Researcher: The target is inosine/xanthosine triphosphatase from Marinococcus: MKKALVGSKNPVKIEAVRQVLYPEFSVSGTAAASEVSDQPFSDVETREGAVNRARHVQKRADIGIGLEGGVQAEENDIYLVSWGALTDGTGTWTAGGARILLPEHIAAMLRDGVELKTAVDHYSQLTDTHQNEGAVGILTAGRVDRTALFHHVVSLLYGQWLHQTGRRF

The starting minibinder is: MTVAEFLEALRVKPFPGSDNAEPNERWRAERGEPSDAELLYRFLRRRGGLSEEEAVAVLRRMYA

Co-folded model of the target and the binder:
């Protein structure tokens, strides 16, 4: 069985990768530096973080995968964004996930430099929504959870890899 | 405990769900930058209109 490593100890990210890659790959996670800020503030920075994590862990696996959350500002709005990267040591693939408009109360905290996780935690207490669902769960009234959010990104990454390397006819 | 001491104590407590919390807080400290907890405290005081005690209470609940 080939080995995939996720550049994170976050069980939500690891489970999303496992749901897509199992049983062809065993999946585990380990800490990896993103080499960008803890809360990326652009698509470019978020994608770079995912790539860096994937490359760091790939050295010890057949496939390295990085998943990164961040935000992207567009005029007066701030969007929650996500990116993923997959590398097998010779090629690297990236994919962007869904975008979700952040409520103004969260955006105001981010403009003052508060990190997204902290802003969302405060917002969830103000609105009496429990933090178990994460930002996407709170913002979608539970219709989308964090695992589903990352699952789509991982499906795009794995599909790209299969198409270009493992399933040529 | 002073507010400053309280806020500094939160710097060493990793944020749940952050993959880089400990390295990033060290990086912020090396650059002389405020912690994430201090930034939220400032937001609560400046924009939220909360008293010192009210802002501390919010942070205690979040970091509990």
């Amino acid at each position: 069985m080939k080995k995939a490593l996720v550049g994170s100890k976050n069980p939500v990210k690891i489970e999303a990768v496992r749901q897509v890659l199992y049983p062809e790959f065993s999946v585990s996670g380990t800490a990896a530096a993103s080499e960008v800020s803890d809360q990326p503030f652009s698509d470019v920075e978020t994608r770079e973080g995912a790539v860096n994590r994937a490359r760091h862990v790939q050295k010890r696996a057949d496939i390295g995968i990085g998943l990164e959350g961040g935000v992207q500002a567009e005029e007066n709005d701030i969007y929650l964004v996500s990116w993923g990267a997959l590398t097998d040591g010779t090629g690297t693939w990236t994919a962007g996930g869904a975008r979700i408009l952040l409520p103004e109360h969260i955006a105001a905290m981010l403009r003052d430099g508060v990190e997204l996780k902290t802003a969302v935690d405060h917002y969830s207490q103000l609105t009496d929504t429990h933090q178990n669902e994460g930002a996407v769960g709170i913002l979608t009234a539970g219709r989308v959870d964090r695992t589903a959010l990352f699952h789509h990104v991982v499906s795009l990454l794995y599909g790209q890899w299969l198409h270009q390397t493992g399933r040529r006819f | 405990m002073t507010v400053a001491e309280f806020l500094e104590a939160l710097r060493v407590k990793p944020f749940p769900g952050s993959d880089n919390a400990e390295p990033n807080e060290r990086w912020r400290a090396e650059r002389g930058e405020p912690s994430d907890a201090e930034l939220l405290y400032r937001f609560l005081r400046r924009r939220g209109g909360l008293s010192e005690e009210e802002a501390v209470a919010v942070l205690r609940r979040m970091y509990a």

Modeller: All structures and binding outcomes here are computed predictions, not laboratory measurements.

Researcher: The binder's loop residue F15 only grazes target T118. Imagine a version differing just by F15L. How would its affinity compare?

Modeller: Predicted affinity is higher, making this the current lead. L15 packs against T118, and binder S18 gains contact with target K117. The smaller, branched side chain probably settles more easily against this surface.

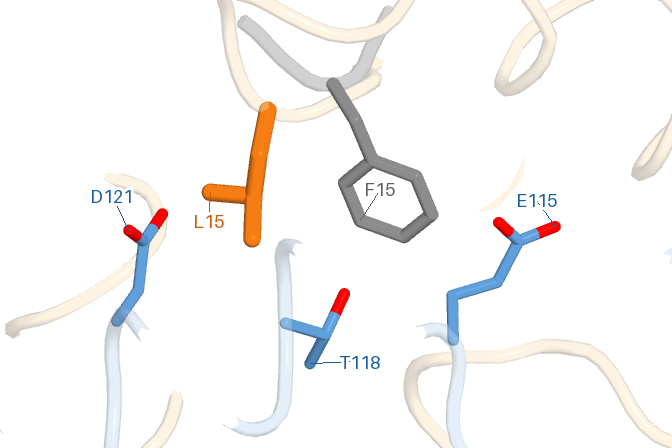
F15L beside target E115, T118 and D121, with the old side chain gray, the new one orange and target residues blue. The close-ups each come from a single predicted structure, whose polar contacts are dashed; some don't hold up in repeat predictions, and the text doesn't count them.

Researcher: Evaluate L15I with L40D. L15 rests on target T118, while L40, in helix 3, lies against target V114, T118 and H122.

Modeller: Predicted affinity falls sharply, so the lead stands. No reliable bound arrangement emerges. Burying a carboxylate where leucine packed is probably costly, though this round cannot separate the replacements.

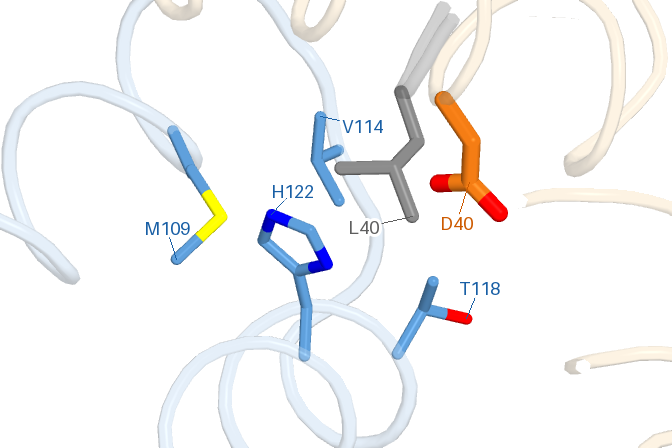
L40D with target M109, V114, T118 and H122.

Researcher: F43, in helix 3, covers target H105, A108, M109 and D112. Does F43V outperform the current lead?

Modeller: No, it is predicted to do far worse and is dropped. The binder cannot be placed with confidence. Valine is hydrophobic too, but probably too short to span the patch that the ring covers.

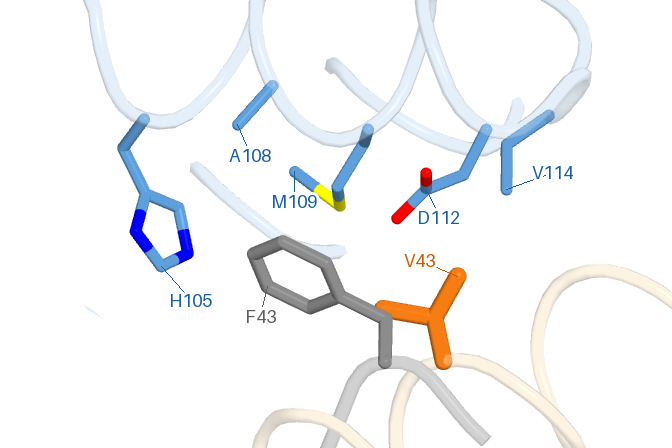
F43V with target H105, A108, M109 and D112.

Researcher: L39 in helix 3 sits against target G113, and Y63 in helix 4 brushes target T118. Would L39T with Y63T disrupt binding?

Modeller: Yes, severely in the prediction, so neither is kept. With no dependable complex, the cause is uncertain. Glycine offers no side chain to meet, so a short threonine at 39 may fail to reach it, while losing Y63 could affect the binder's own fold.

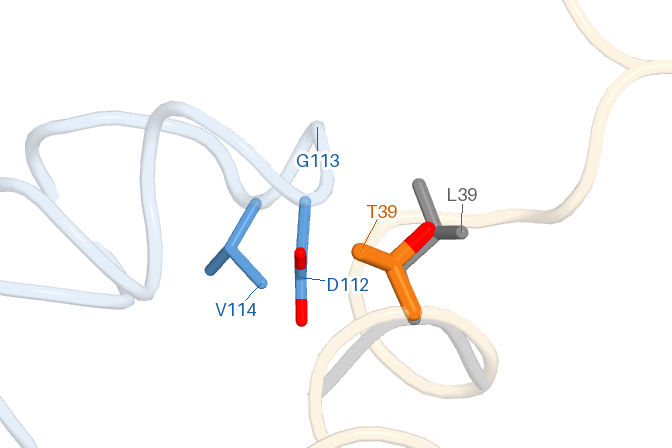
L39T, laid onto the lead's pose, near target D112, G113 and V114.

Researcher: M62, in helix 4, packs against target T118, D121 and H122. How would a version with only M62H compare?

Modeller: Its expected affinity is lower, and methionine stays. H62 touches D121 and hydrogen-bonds to H122 but loses T118. Binder S18 also leaves target K117, and binder L40 leaves target V114. Flexible methionine seems to fit here better than a rigid polar ring.

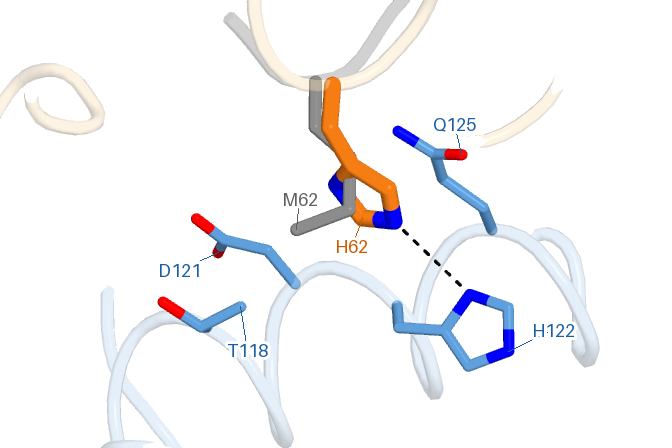
M62H with target T118, D121, H122 and Q125.

Researcher: What is the effect of L40F, replacing the leucine against target V114, T118 and H122?

Modeller: Computed affinity drops steeply, and the lead is unchanged. There is no trustworthy pose to inspect, but with these neighbours around it, the ring may be too bulky for the space leucine fills.

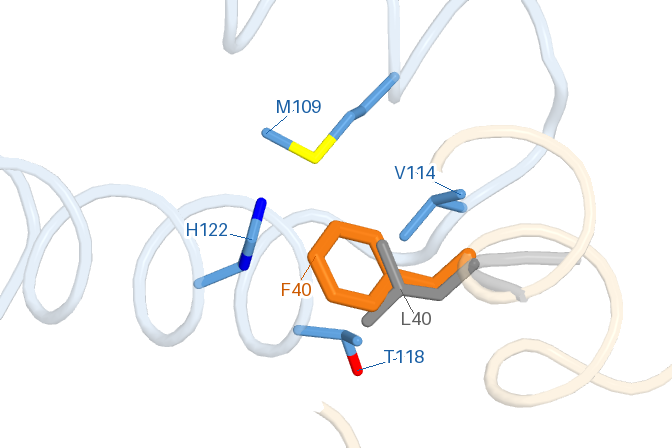
L40F, overlaid on the lead's pose, with target M109, V114, T118 and H122.

Researcher: L15 touches target T118, loop residue N20 hydrogen-bonds to target R53, and V58 in helix 4 skims target H122 and Q125. Do L15K, N20Y and V58T together beat the current lead?

Modeller: No, the variant is predicted to fall far behind and is set aside. Its placement is unresolved. Trading two hydrophobic side chains for charged or polar ones may weaken packing, but the bulky tyrosine could also contribute.

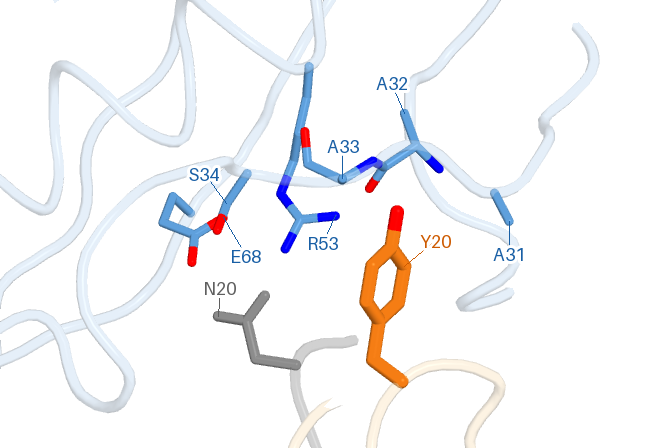
N20Y, laid onto the lead's pose, near target S34, R53 and E68.

Researcher: Would N20L with N24R disrupt binding? N20 bonds to target R53, while N24, in helix 2, packs against target D38 and E115, hydrogen-bonding to E115 and the D38 backbone.

Modeller: Yes, modelled binding weakens, so both asparagines stay. L20 loses the R53 bond and merely grazes D38. R24 keeps the packing and forms a salt bridge with E115, and binder R28 bonds to the backbone of target G113. These gains apparently do not repay the lost hydrogen bonds.

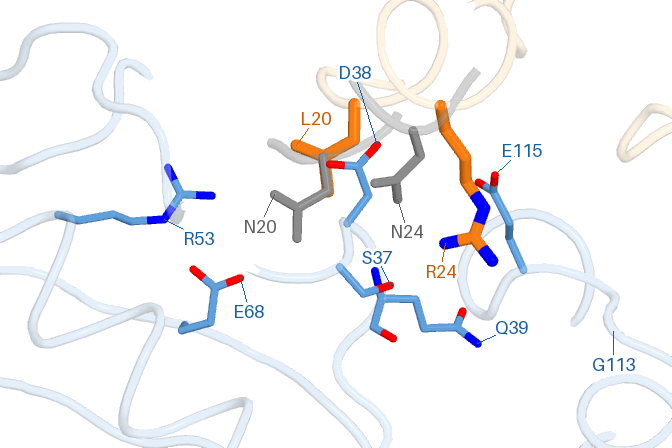
N24R and N20L with target D38, R53, G113 and E115.

Researcher: Imagine F43H with G48E, both in helix 3. F43 covers target H105, A108, M109 and D112, whereas G48 has no steady partner. How would affinity compare?

Modeller: It is predicted to be much higher, and both replacements join L15 in the current lead. H43 retains A108 and M109 and hydrogen-bonds to D112. E48 hydrogen-bonds to target H105 and H122. Binder R28 gains packing on target E115, while binder S18 loses its packing on target K117. Glutamate bridging two histidines is a plausible benefit, although neither replacement is tested alone.

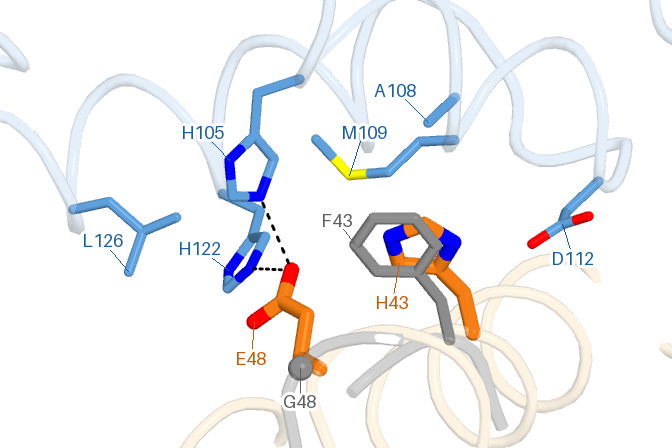
F43H and G48E with target H105, A108, M109, D112 and H122.

Researcher: Evaluate R28W. This helix 2 arginine lies against target D38 and E115 and forms salt bridges with both.

Modeller: Expected affinity decreases greatly, so arginine stays. No convincing complex forms in the prediction. Tryptophan offers bulk without positive charge, which likely suits this acidic pair poorly.

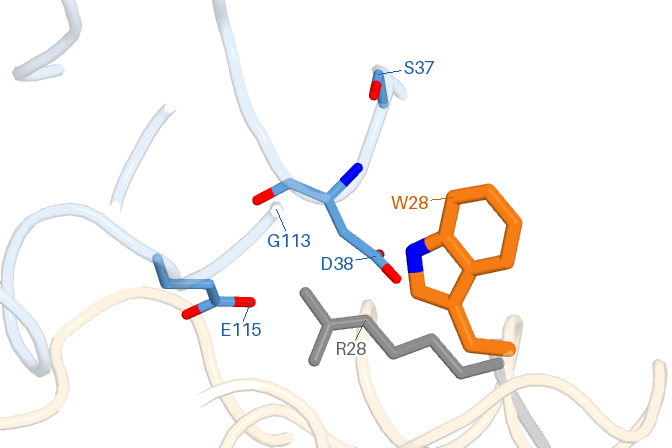
R28W, overlaid on the lead's pose, with target D38, G113 and E115.

Researcher: Loop residue S18 brushes target K117, N20 now bonds to target R53 and E68, and M62 rests on target T118, D121 and H122. Does combining S18E, N20Y and M62S improve on the current lead?

Modeller: No, predicted binding is far poorer, and none is carried forward. The new contacts cannot be read reliably. Serine probably leaves methionine's space unfilled, and tyrosine may not reproduce asparagine's bonds, but each replacement's share is unknown.

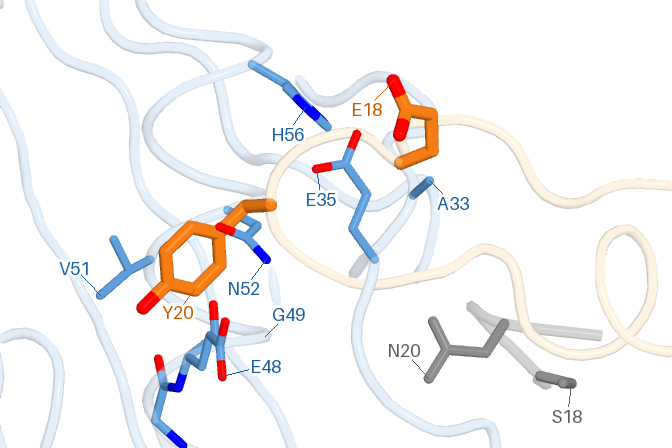
N20Y and S18E, laid onto the lead's pose, near target A33, E35, N52 and H56.

Researcher: R28 pairs with target D38 and E115, L40 touches target V114 and T118, and L44 in helix 3 meets target H122. Would R28K, L40A and L44P disrupt binding?

Modeller: Yes, the predicted loss is large, and the lead holds. The binder finds no well-defined position. Lysine preserves the charge, but alanine removes packing surface and proline may distort helix 3. Any of the three could contribute.

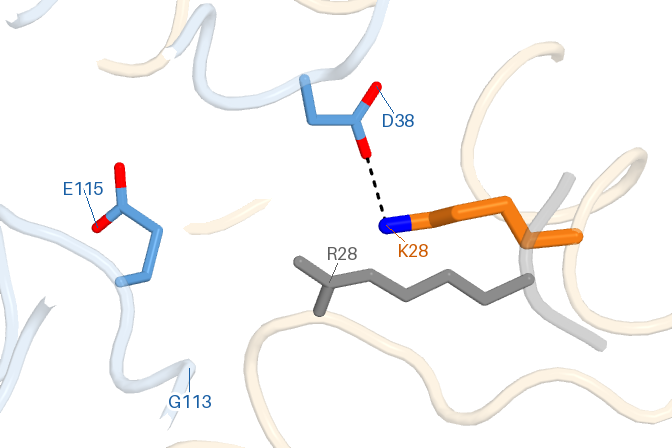
R28K with target D38, G113 and E115.

Researcher: Imagine W27R, D36Q and H43F together. W27 in helix 2 leans on target D38. D36 in helix 3 hydrogen-bonds to target T118 and the E115 backbone, close to E115's negative charge. H43 contacts target A108, M109 and D112. How would affinity compare?

Modeller: Modelled affinity is higher, and this becomes the current lead. R27 forms a salt bridge with D38. Q36 bonds to the backbone of target G113 and E115 and packs against V114 and E115. F43 again reaches target H105, which binder E48 also packs against. Binder D19 and N20 lose links to target S8, K13 and R53. Better charge matching with this acidic surface may explain the net gain, though no replacement is isolated.

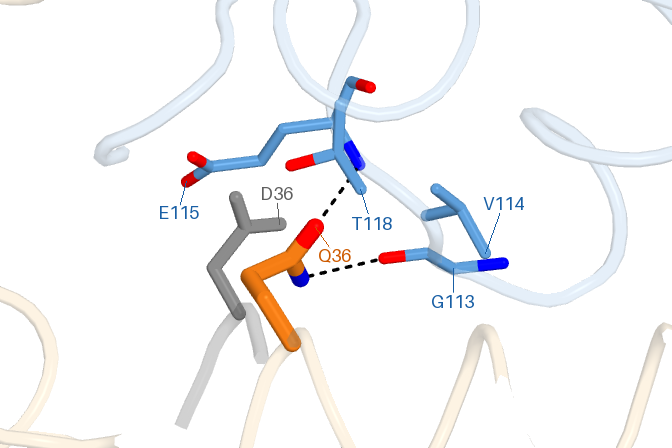
D36Q with target G113, V114, E115 and T118.

Researcher: What is the effect of P16D with Q36E? The backbone of loop residue P16 bonds to target K117, and Q36 bonds to the target backbone at G113 and E115.

Modeller: Predicted affinity falls a long way, so neither is kept. D16 hardly reaches K117. E36 bonds to target T118 and the E115 backbone but loses G113 and brings negative charge back beside E115. Binder N24 gains a bond to E115. Repulsion and a looser loop without proline are both plausible causes.

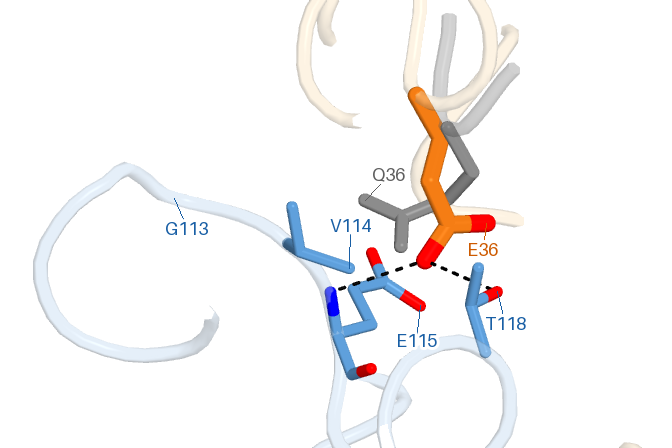
Q36E with target G113, V114, E115 and T118.

Researcher: S18 grazes target K117, L40 packs against target T118 and H122, and E48 bonds to target H105 and H122. Does a variant with S18W, L40R and E48N outperform the current lead?

Modeller: No, it is expected to bind far less well and is discarded. Its pose is too uncertain to interpret. Arginine may put charge where nonpolar packing is needed, and asparagine may be too short to bridge the histidines. Tryptophan's part is unclear.

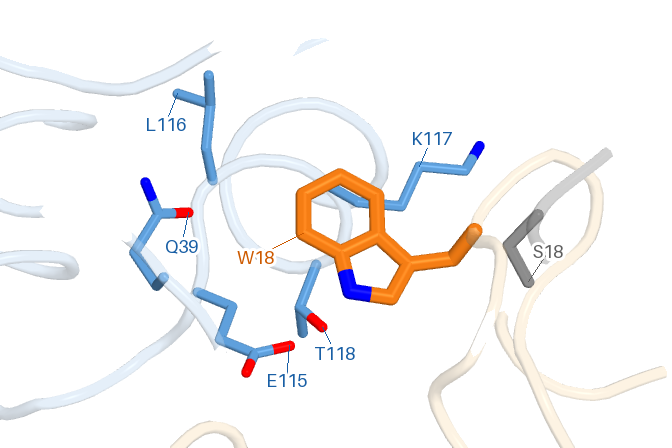
S18W, overlaid on the lead's pose, near target Q39, E115, K117 and T118.

Researcher: Would Q36N, L39I and L40F disrupt binding? Q36 holds the target backbone at G113 and E115, L39 touches target G113, and L40 meets target T118 and H122.

Modeller: No, predicted binding is about the same, and the lead stays. N36 keeps the E115 backbone bond and trades G113 for T118. I39 and F40 keep the leucines' partners, and both add target V114. Binder E48 gains packing on H122, while binder E25 comes near the like charge of E115. Since L40F alone fares badly in an earlier lead, its surroundings probably decide whether the ring fits.

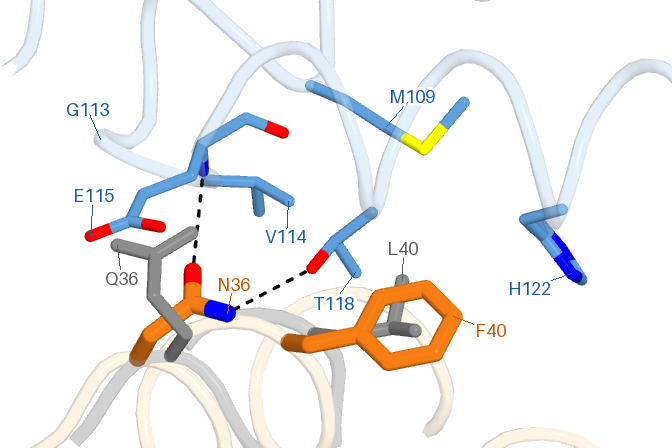
Q36N and L40F with target G113, V114, E115, T118 and H122.

Researcher: Which design ranks highest overall?

Modeller: The one carrying F15L, W27R, D36Q and G48E. Its interface is modelled with confidence, and it is predicted to bind far better than the start: MTVAEFLEALRVKPLPGSDNAEPNERRRAERGEPSQAELLYRFLRRREGLSEEEAVAVLRRMYA

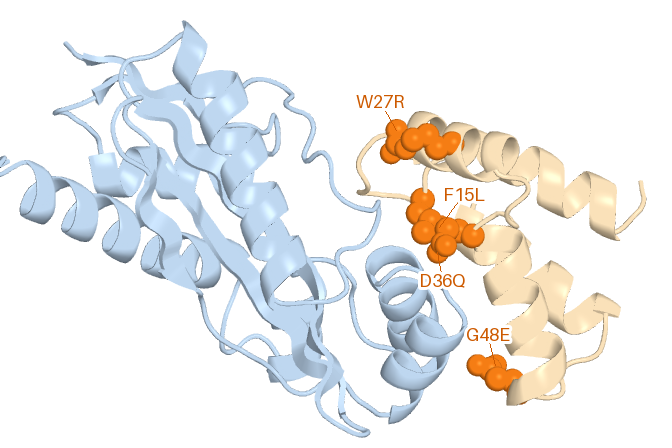
The whole final complex, with the target pale blue, the binder pale orange and side chains that differ from the start as orange spheres.

Researcher: What does this target want from a binder?

Modeller: The predictions favor a hydrophobic centre built on binder helix 3, with L39 against target G113, L40 against target T118 and H122, and L44 against H122. Position 43 suits a ring, phenylalanine or histidine, over target A108 and M109. Binder L15 and flexible M62 complete the packing around T118.

Around that centre, they favor matched polar groups: arginines at 27 and 28 facing target D38 and E115, a neutral amide at 36 for the target backbone, and glutamate at 48 between target H105 and H122. Several of these preferences rest on combined replacements.

They disfavor charge at 40, smaller side chains at 43 or 62, proline within helix 3, loss of the positive charge at 28, and an acid at 36 beside target E115. Extra bulk at 40 appears tolerable only in some surroundings.